Mutating a minibinder against early nodulin-like protein 8

The target is the phytocyanin domain of early nodulin-like protein 8 from Arabidopsis thaliana.

Target sequence: TLYKVGDLDAWGIPIDAKVYSKWPKSHSFKIGDSLLFLYPPSEDSLIQVTPSNFKSCNTKDPILYMNDGNSLFNLTQNGTLYFTSANPGHCTKYQKLLVSVGT

Starting binder: DELIRYMEEIYEYMMGLIEQLSPRVRRRKAIVAREFMTEAEEAESPGELREIAEDLEALRDNVYELWLASQ

Modelled complex:
């Protein structure tokens, strides 16, 4: 299944701080699913980070970096994934997403 | 297809409102709207197309409410 991250809010500094904490609770993510991040590439980006960097909003040396505005991430392993933006201020303004892939 | 034409009309109406939103919101809503139209062009069944049309209608309503709030 393909999920558009944030639904109609897409990927960006959220209007409500809880957008990206609530969005994943409405889904059950499994191997074979995909996440689609939609954003203007001139203003935003997508990075995958470690759990510690997710918590601290340290965006240096990300595990994965994309800035094409239409970023597809395939879920290939069980576990927890941490996403944010490399753009300054975006993570601390709650543009950060935790996805748990299970069973 | 008449459903595709209907969706194109929604898209054009909605893009007119989107242009009046704040720059950050405008760009995000425009990207979502374009993605729905791309999906519509790639739809493989009438049922799939109808589901996309419902998503487009939800986006139109969302854009309209944001536009009203900005007046």

All structures and binding outcomes here are computed predictions, not laboratory measurements.

Q: Step 1 makes T38R in the binder's second helix, where T38 has no steady contact with the target. Does predicted binding rise?

A: Yes, slightly, and this becomes the running best. R38 makes no steady contact either, so the contacts don't explain the gain.

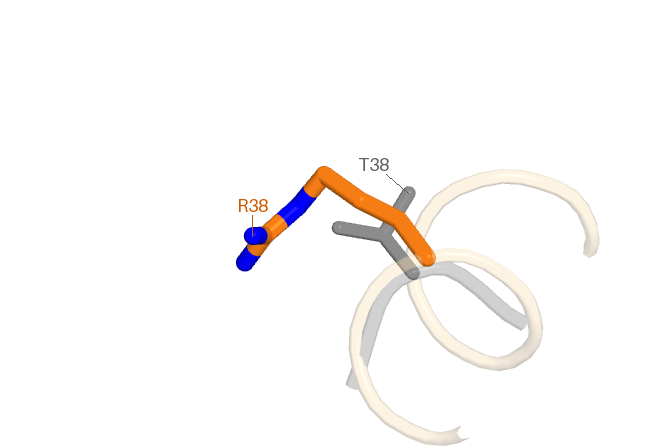
T38R, with the old side chain gray and the new one orange; target residues, otherwise blue, are too distant to draw. Each close-up shows one of several predicted models, with close polar atoms joined by dashes; a bond that most other predictions lack is treated as absent in the text.

Q: Step 2 makes K29W and I31L in helix 2. K29 hydrogen-bonds to the backbone of target L8, and I31 rests against target L38, Y39 and P40. How does predicted affinity compare with the running best?

A: It falls far short, with no reliable binding pose. Losing the lysine's hydrogen bond may contribute, but either mutation could be responsible.

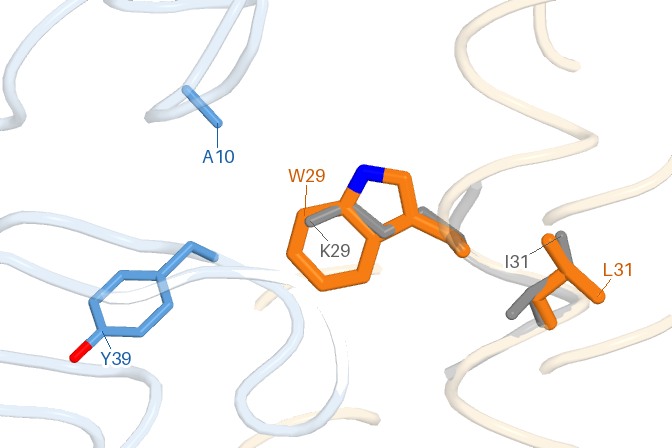
K29W and I31L near target A10 and Y39, with the old binder overlaid on the new pose.

Q: Step 3 makes A58Y and L59Y in helix 3. A58 grazes target L8, and L59 lies against it. What does this do to predicted affinity?

A: It lowers it sharply, leaving the binder's placement uncertain. Two aromatic rings may be too bulky beside target L8.

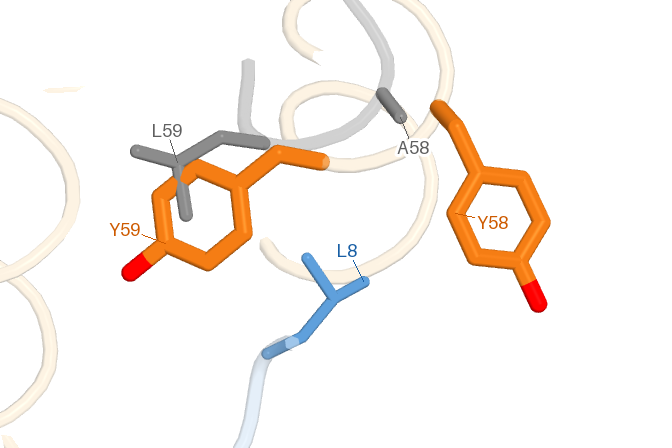
A58Y and L59Y beside target L8.

Q: Step 4 makes R27Y and R28S in helix 2. R27 touches target P40 and forms a salt bridge with E43. R28 contacts target A10 and G12 and hydrogen-bonds to the backbones of D9 and I13. Is this variant predicted to out-bind the running best?

A: No, it does far worse and finds no convincing pose. Tyrosine lacks the charge and serine the reach of arginine, so both polar anchors are probably lost.

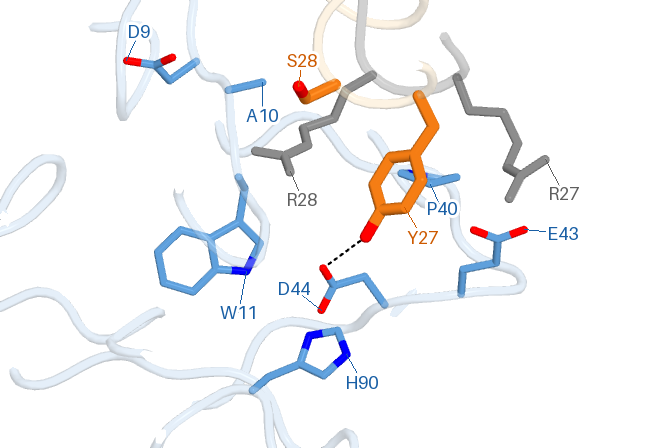
R27Y and R28S with target residues including D9, A10, P40 and E43.

Q: Step 5 makes E35Y and F36A in helix 2. E35 touches target L38 and hydrogen-bonds to N70, while F36 leans on target K4 and L8. Does modelled binding rise?

A: No, it stays about flat, and the running best stands. Y35 covers target K4, L36 and L38, while A36 has no lasting contact. Binder V25 and L66 gain target I15, but binder R27 loses target P40. The gains and losses may cancel.

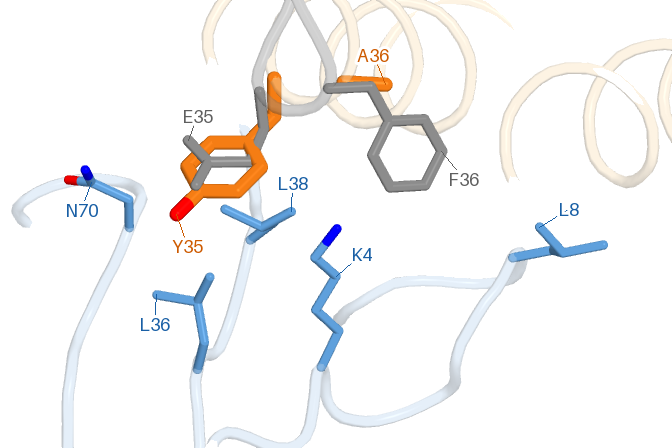
E35Y and F36A with target K4, L8, L36, L38 and N70.

Q: Step 6 makes V25E in helix 2, where V25 has no regular target partner. How does predicted affinity compare with the running best?

A: It falls short. E25 meets target I15, and binder I31 loses target Y39 and P40. A charge against a hydrophobic side chain may unsettle the nearby packing.

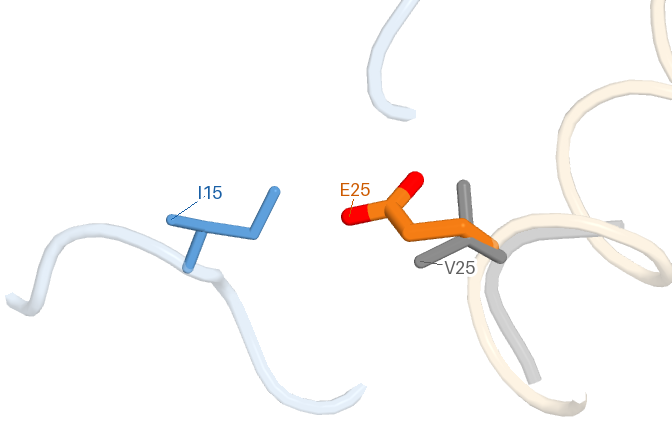
V25E beside target I15.

Q: Step 7 makes E39Y and N62Y. E39, in helix 2, forms a salt bridge with target K4, and N62, in helix 3, contacts target L8. What happens to computed affinity?

A: It drops steeply, and no dependable pose emerges. The lost charge pair, crowding at target L8, or both could be the cause.

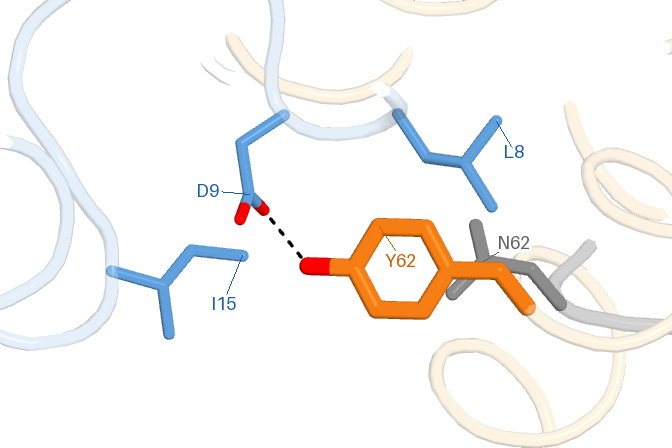
N62Y with target L8, D9 and I15.

Q: Step 8 makes E35W and L59N. E35 contacts target L38 and N70, and L59 sits against target L8. Can this variant beat the running best in predicted binding?

A: No, it falls far behind, without a trustworthy pose. Polar asparagine may be a poor partner for target L8, or tryptophan may be too large.

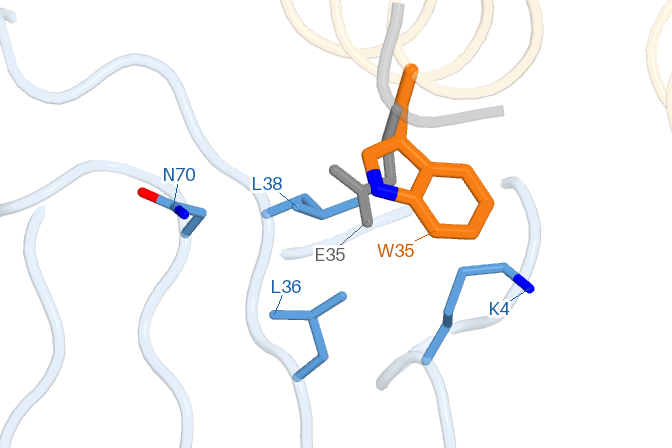
E35W with target K4, L36, L38 and N70.

Q: Step 9 makes F36M and E39D. F36 contacts target K4 and L8, and E39 pairs with that lysine. Does predicted binding rise?

A: No, it dips slightly. D39 keeps the salt bridge, but M36 only brushes target K4 and L8, and binder R28 loses its bond to target D9. These losses may outweigh new links from binder R24 and R27 to target E43 and S42, respectively.

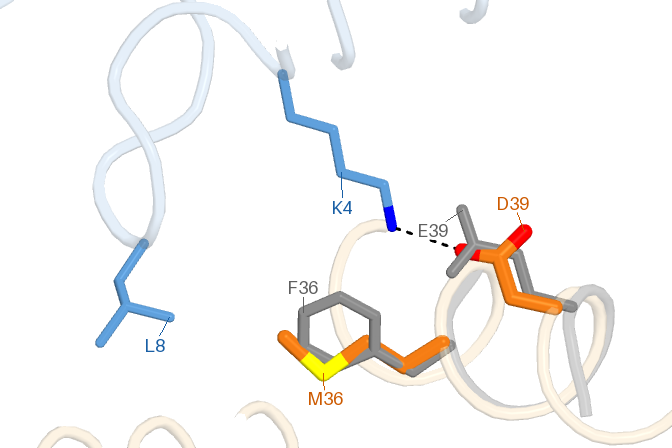
F36M and E39D with target K4 and L8.

Q: Step 10 makes I31V and D55E. I31 lies against target L38, Y39 and P40, while D55, in helix 3, has no steady contact. How does modelled affinity compare with the running best?

A: It is higher, and both mutations carry forward. V31 keeps the same partners with one carbon fewer, and the longer E55 just reaches target K4. A neater fit or added charge attraction could explain the gain.

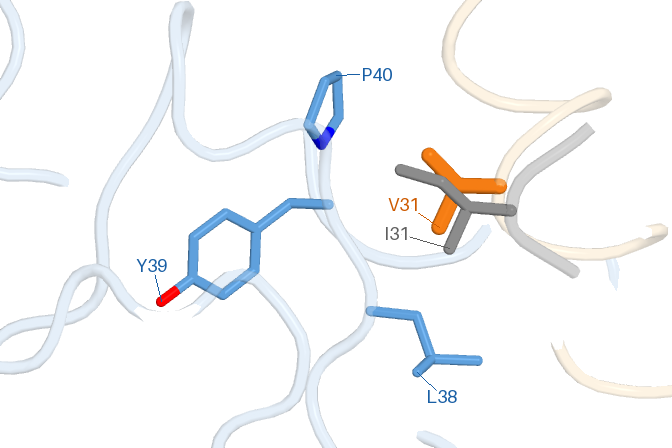
I31V with target L38, Y39 and P40.

Q: Step 11 makes V31M, replacing the valine against target L38, Y39 and P40. What does this do to predicted affinity?

A: It lowers it. M31 keeps those partners and binder L66 gains target I15, but binder E35 loses target L38 and N70, and binder F36 loses target K4. The longer side chain may lever this part of helix 2 away.

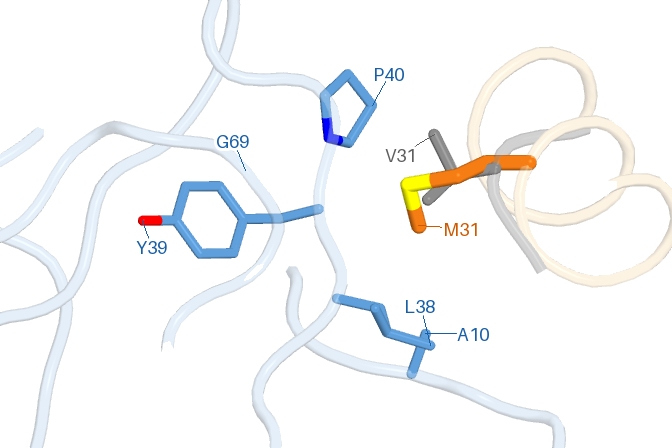
V31M with target A10, L38, Y39, P40 and G69.

Q: Step 12 makes K29F and E39Y. K29 bonds to the backbone of target L8, and E39 pairs with target K4. Is this variant predicted to out-bind the running best?

A: No, it does far worse and cannot be placed with confidence. Neither ring can reproduce the interaction it replaces, which probably matters.

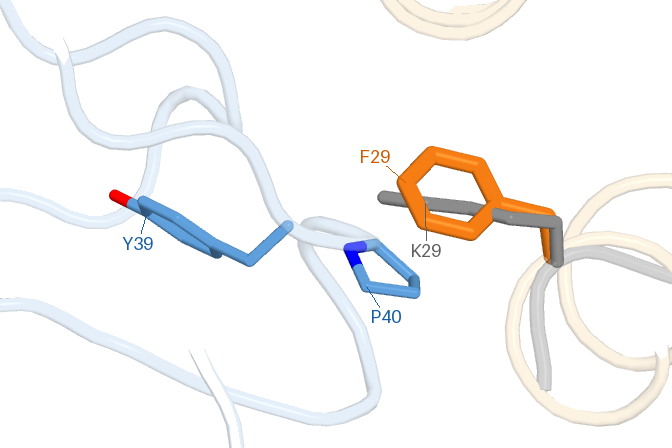
K29F near target Y39 and P40, with the old binder overlaid on the new pose.

Q: Step 13 makes R24F and V31L in helix 2. R24 touches target I13, and V31 touches target L38, Y39 and P40. Does computed binding rise?

A: No, it falls. F24 contacts target I13 and I15, and binder R27 bonds to target S42. However, L31 loses target L38, and binder E35 trades its bond to target N70 for contact with K4. Leucine may fit less well than valine, though its effect is not isolated.

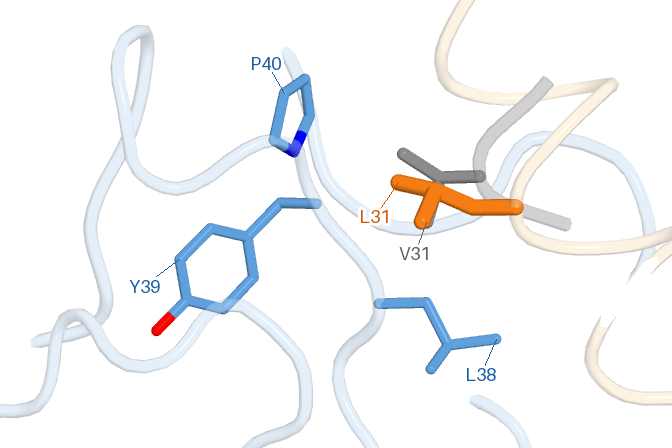
V31L with target L38, Y39 and P40.

Q: Step 14 repeats E35Y and F36A, now alongside binder V31 and E55. E35 contacts target L38 and N70, and F36 contacts target K4 and L8. How does predicted affinity compare with the running best?

A: It comes out ahead, and both mutations are kept. Y35 lies across target L36, L38 and N70, while A36 makes no steady contact. The same pair only ties in step 5, so its value seems to depend on the surrounding residues.

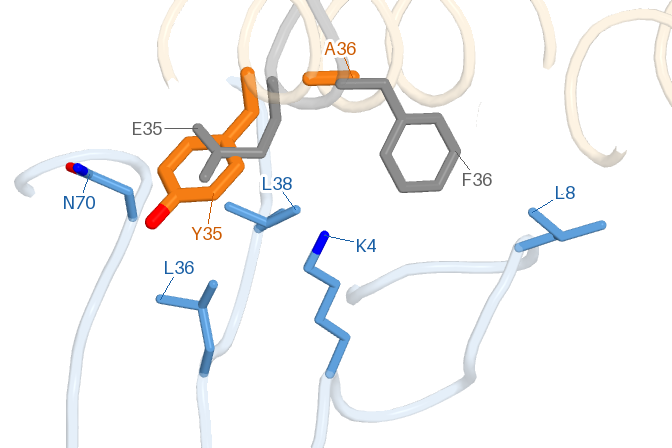
E35Y and F36A with target K4, L8, L36, L38 and N70.

Q: Step 15 makes I4V in helix 1 and R26G in helix 2. Neither old residue consistently touches the target. What happens to modelled affinity?

A: It rises, and both mutations join the running best. Neither new residue has a steady target partner, so the contacts offer no explanation.

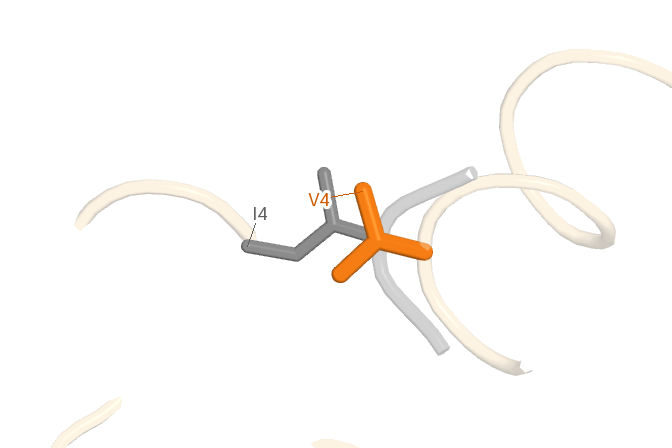
I4V, with no target residue near enough to draw.

Q: Step 16 makes Y35Q and A36I. Y35 now rests on target K4, L36 and L38, and A36 has no lasting contact. Can this variant beat the running best in predicted binding?

A: No, it roughly ties and is not kept. Q35 touches target L36 and L38 and hydrogen-bonds to N70. I36 grazes target K4, and binder R24 gains a salt bridge with target E43. Together these may offset the missing ring.

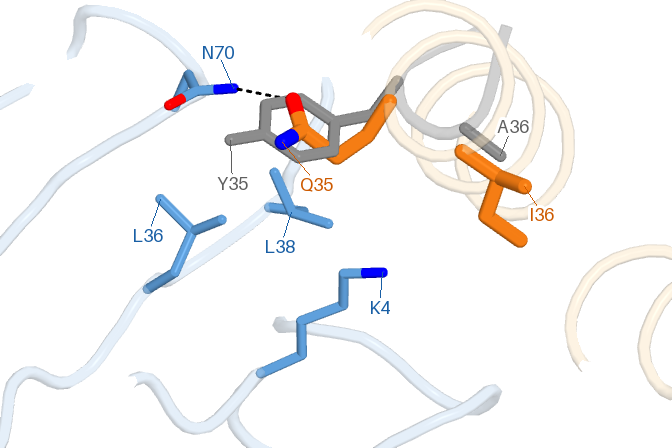
Y35Q and A36I with target K4, L36, L38 and N70.

Q: Step 17 makes M14A and Y35Q. M14, in helix 1, has no steady contact, while Y35 covers target K4, L36 and L38. Does predicted binding rise?

A: No, it slips slightly. A14 gains no partner, and Q35 holds only target L38 and a hydrogen bond to N70. Reduced packing is a plausible cause.

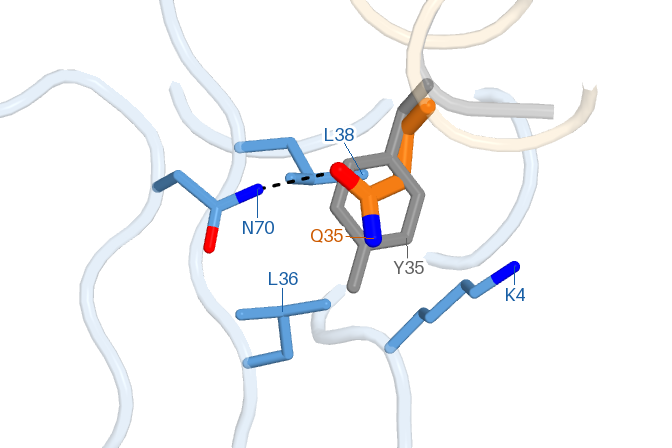
Y35Q with target K4, L36, L38 and N70.

Q: Step 18 makes Y35Q alone, replacing the ring against target K4, L36 and L38. How does computed affinity compare with the running best?

A: It falls short, so Y35 stays. Q35 again touches target L38 and bonds to N70, which apparently does not repay the packing lost at K4 and L36.

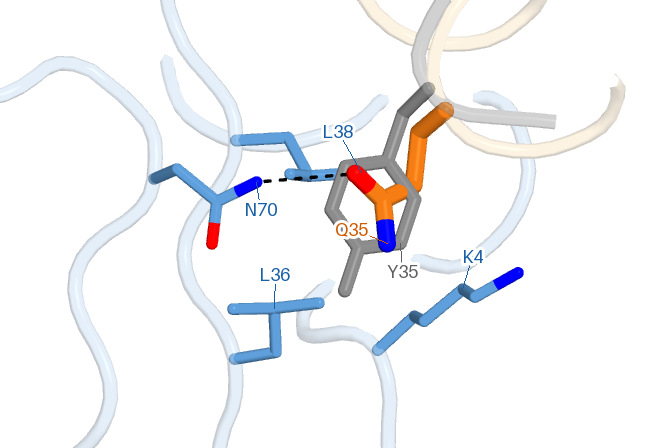
Y35Q beside target K4, L36, L38 and N70.

The overall best comes from step 15 and carries I4V, R26G, I31V, E35Y, F36A, T38R and D55E. It is predicted to bind far better than the start, with moderate confidence in the modelled interface.

Final binder: DELVRYMEEIYEYMMGLIEQLSPRVGRRKAVVARYAMREAEEAESPGELREIAEELEALRDNVYELWLASQ

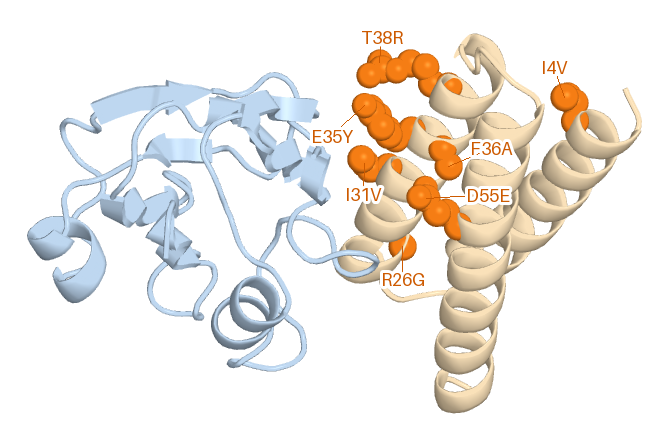
The final complex, with the target pale blue, the binder pale orange and side chains that differ from the start as orange spheres.

The predictions favor an interface carried by binder helix 2 with support from helix 3. Long, positively charged side chains suit binder positions 27 to 29: R27 pairs with target E43, while R28 and K29 bond to the target's loop backbone at L8, D9 and I13. Acidic residues at binder positions 39 and 55 pair with target K4.

For packing, they favor a compact valine at binder position 31 against target L38, Y39 and P40. With that valine, E55 and A36 in the binder, tyrosine suits position 35, across target K4, L36 and L38. Binder L59 and N62 cover target L8.

They disfavor methionine at binder position 31, possibly leucine too, and glutamate at 25. Aromatic replacements at binder positions 27, 29, 39, 58, 59 and 62 also look risky, although each is tested only together with another mutation.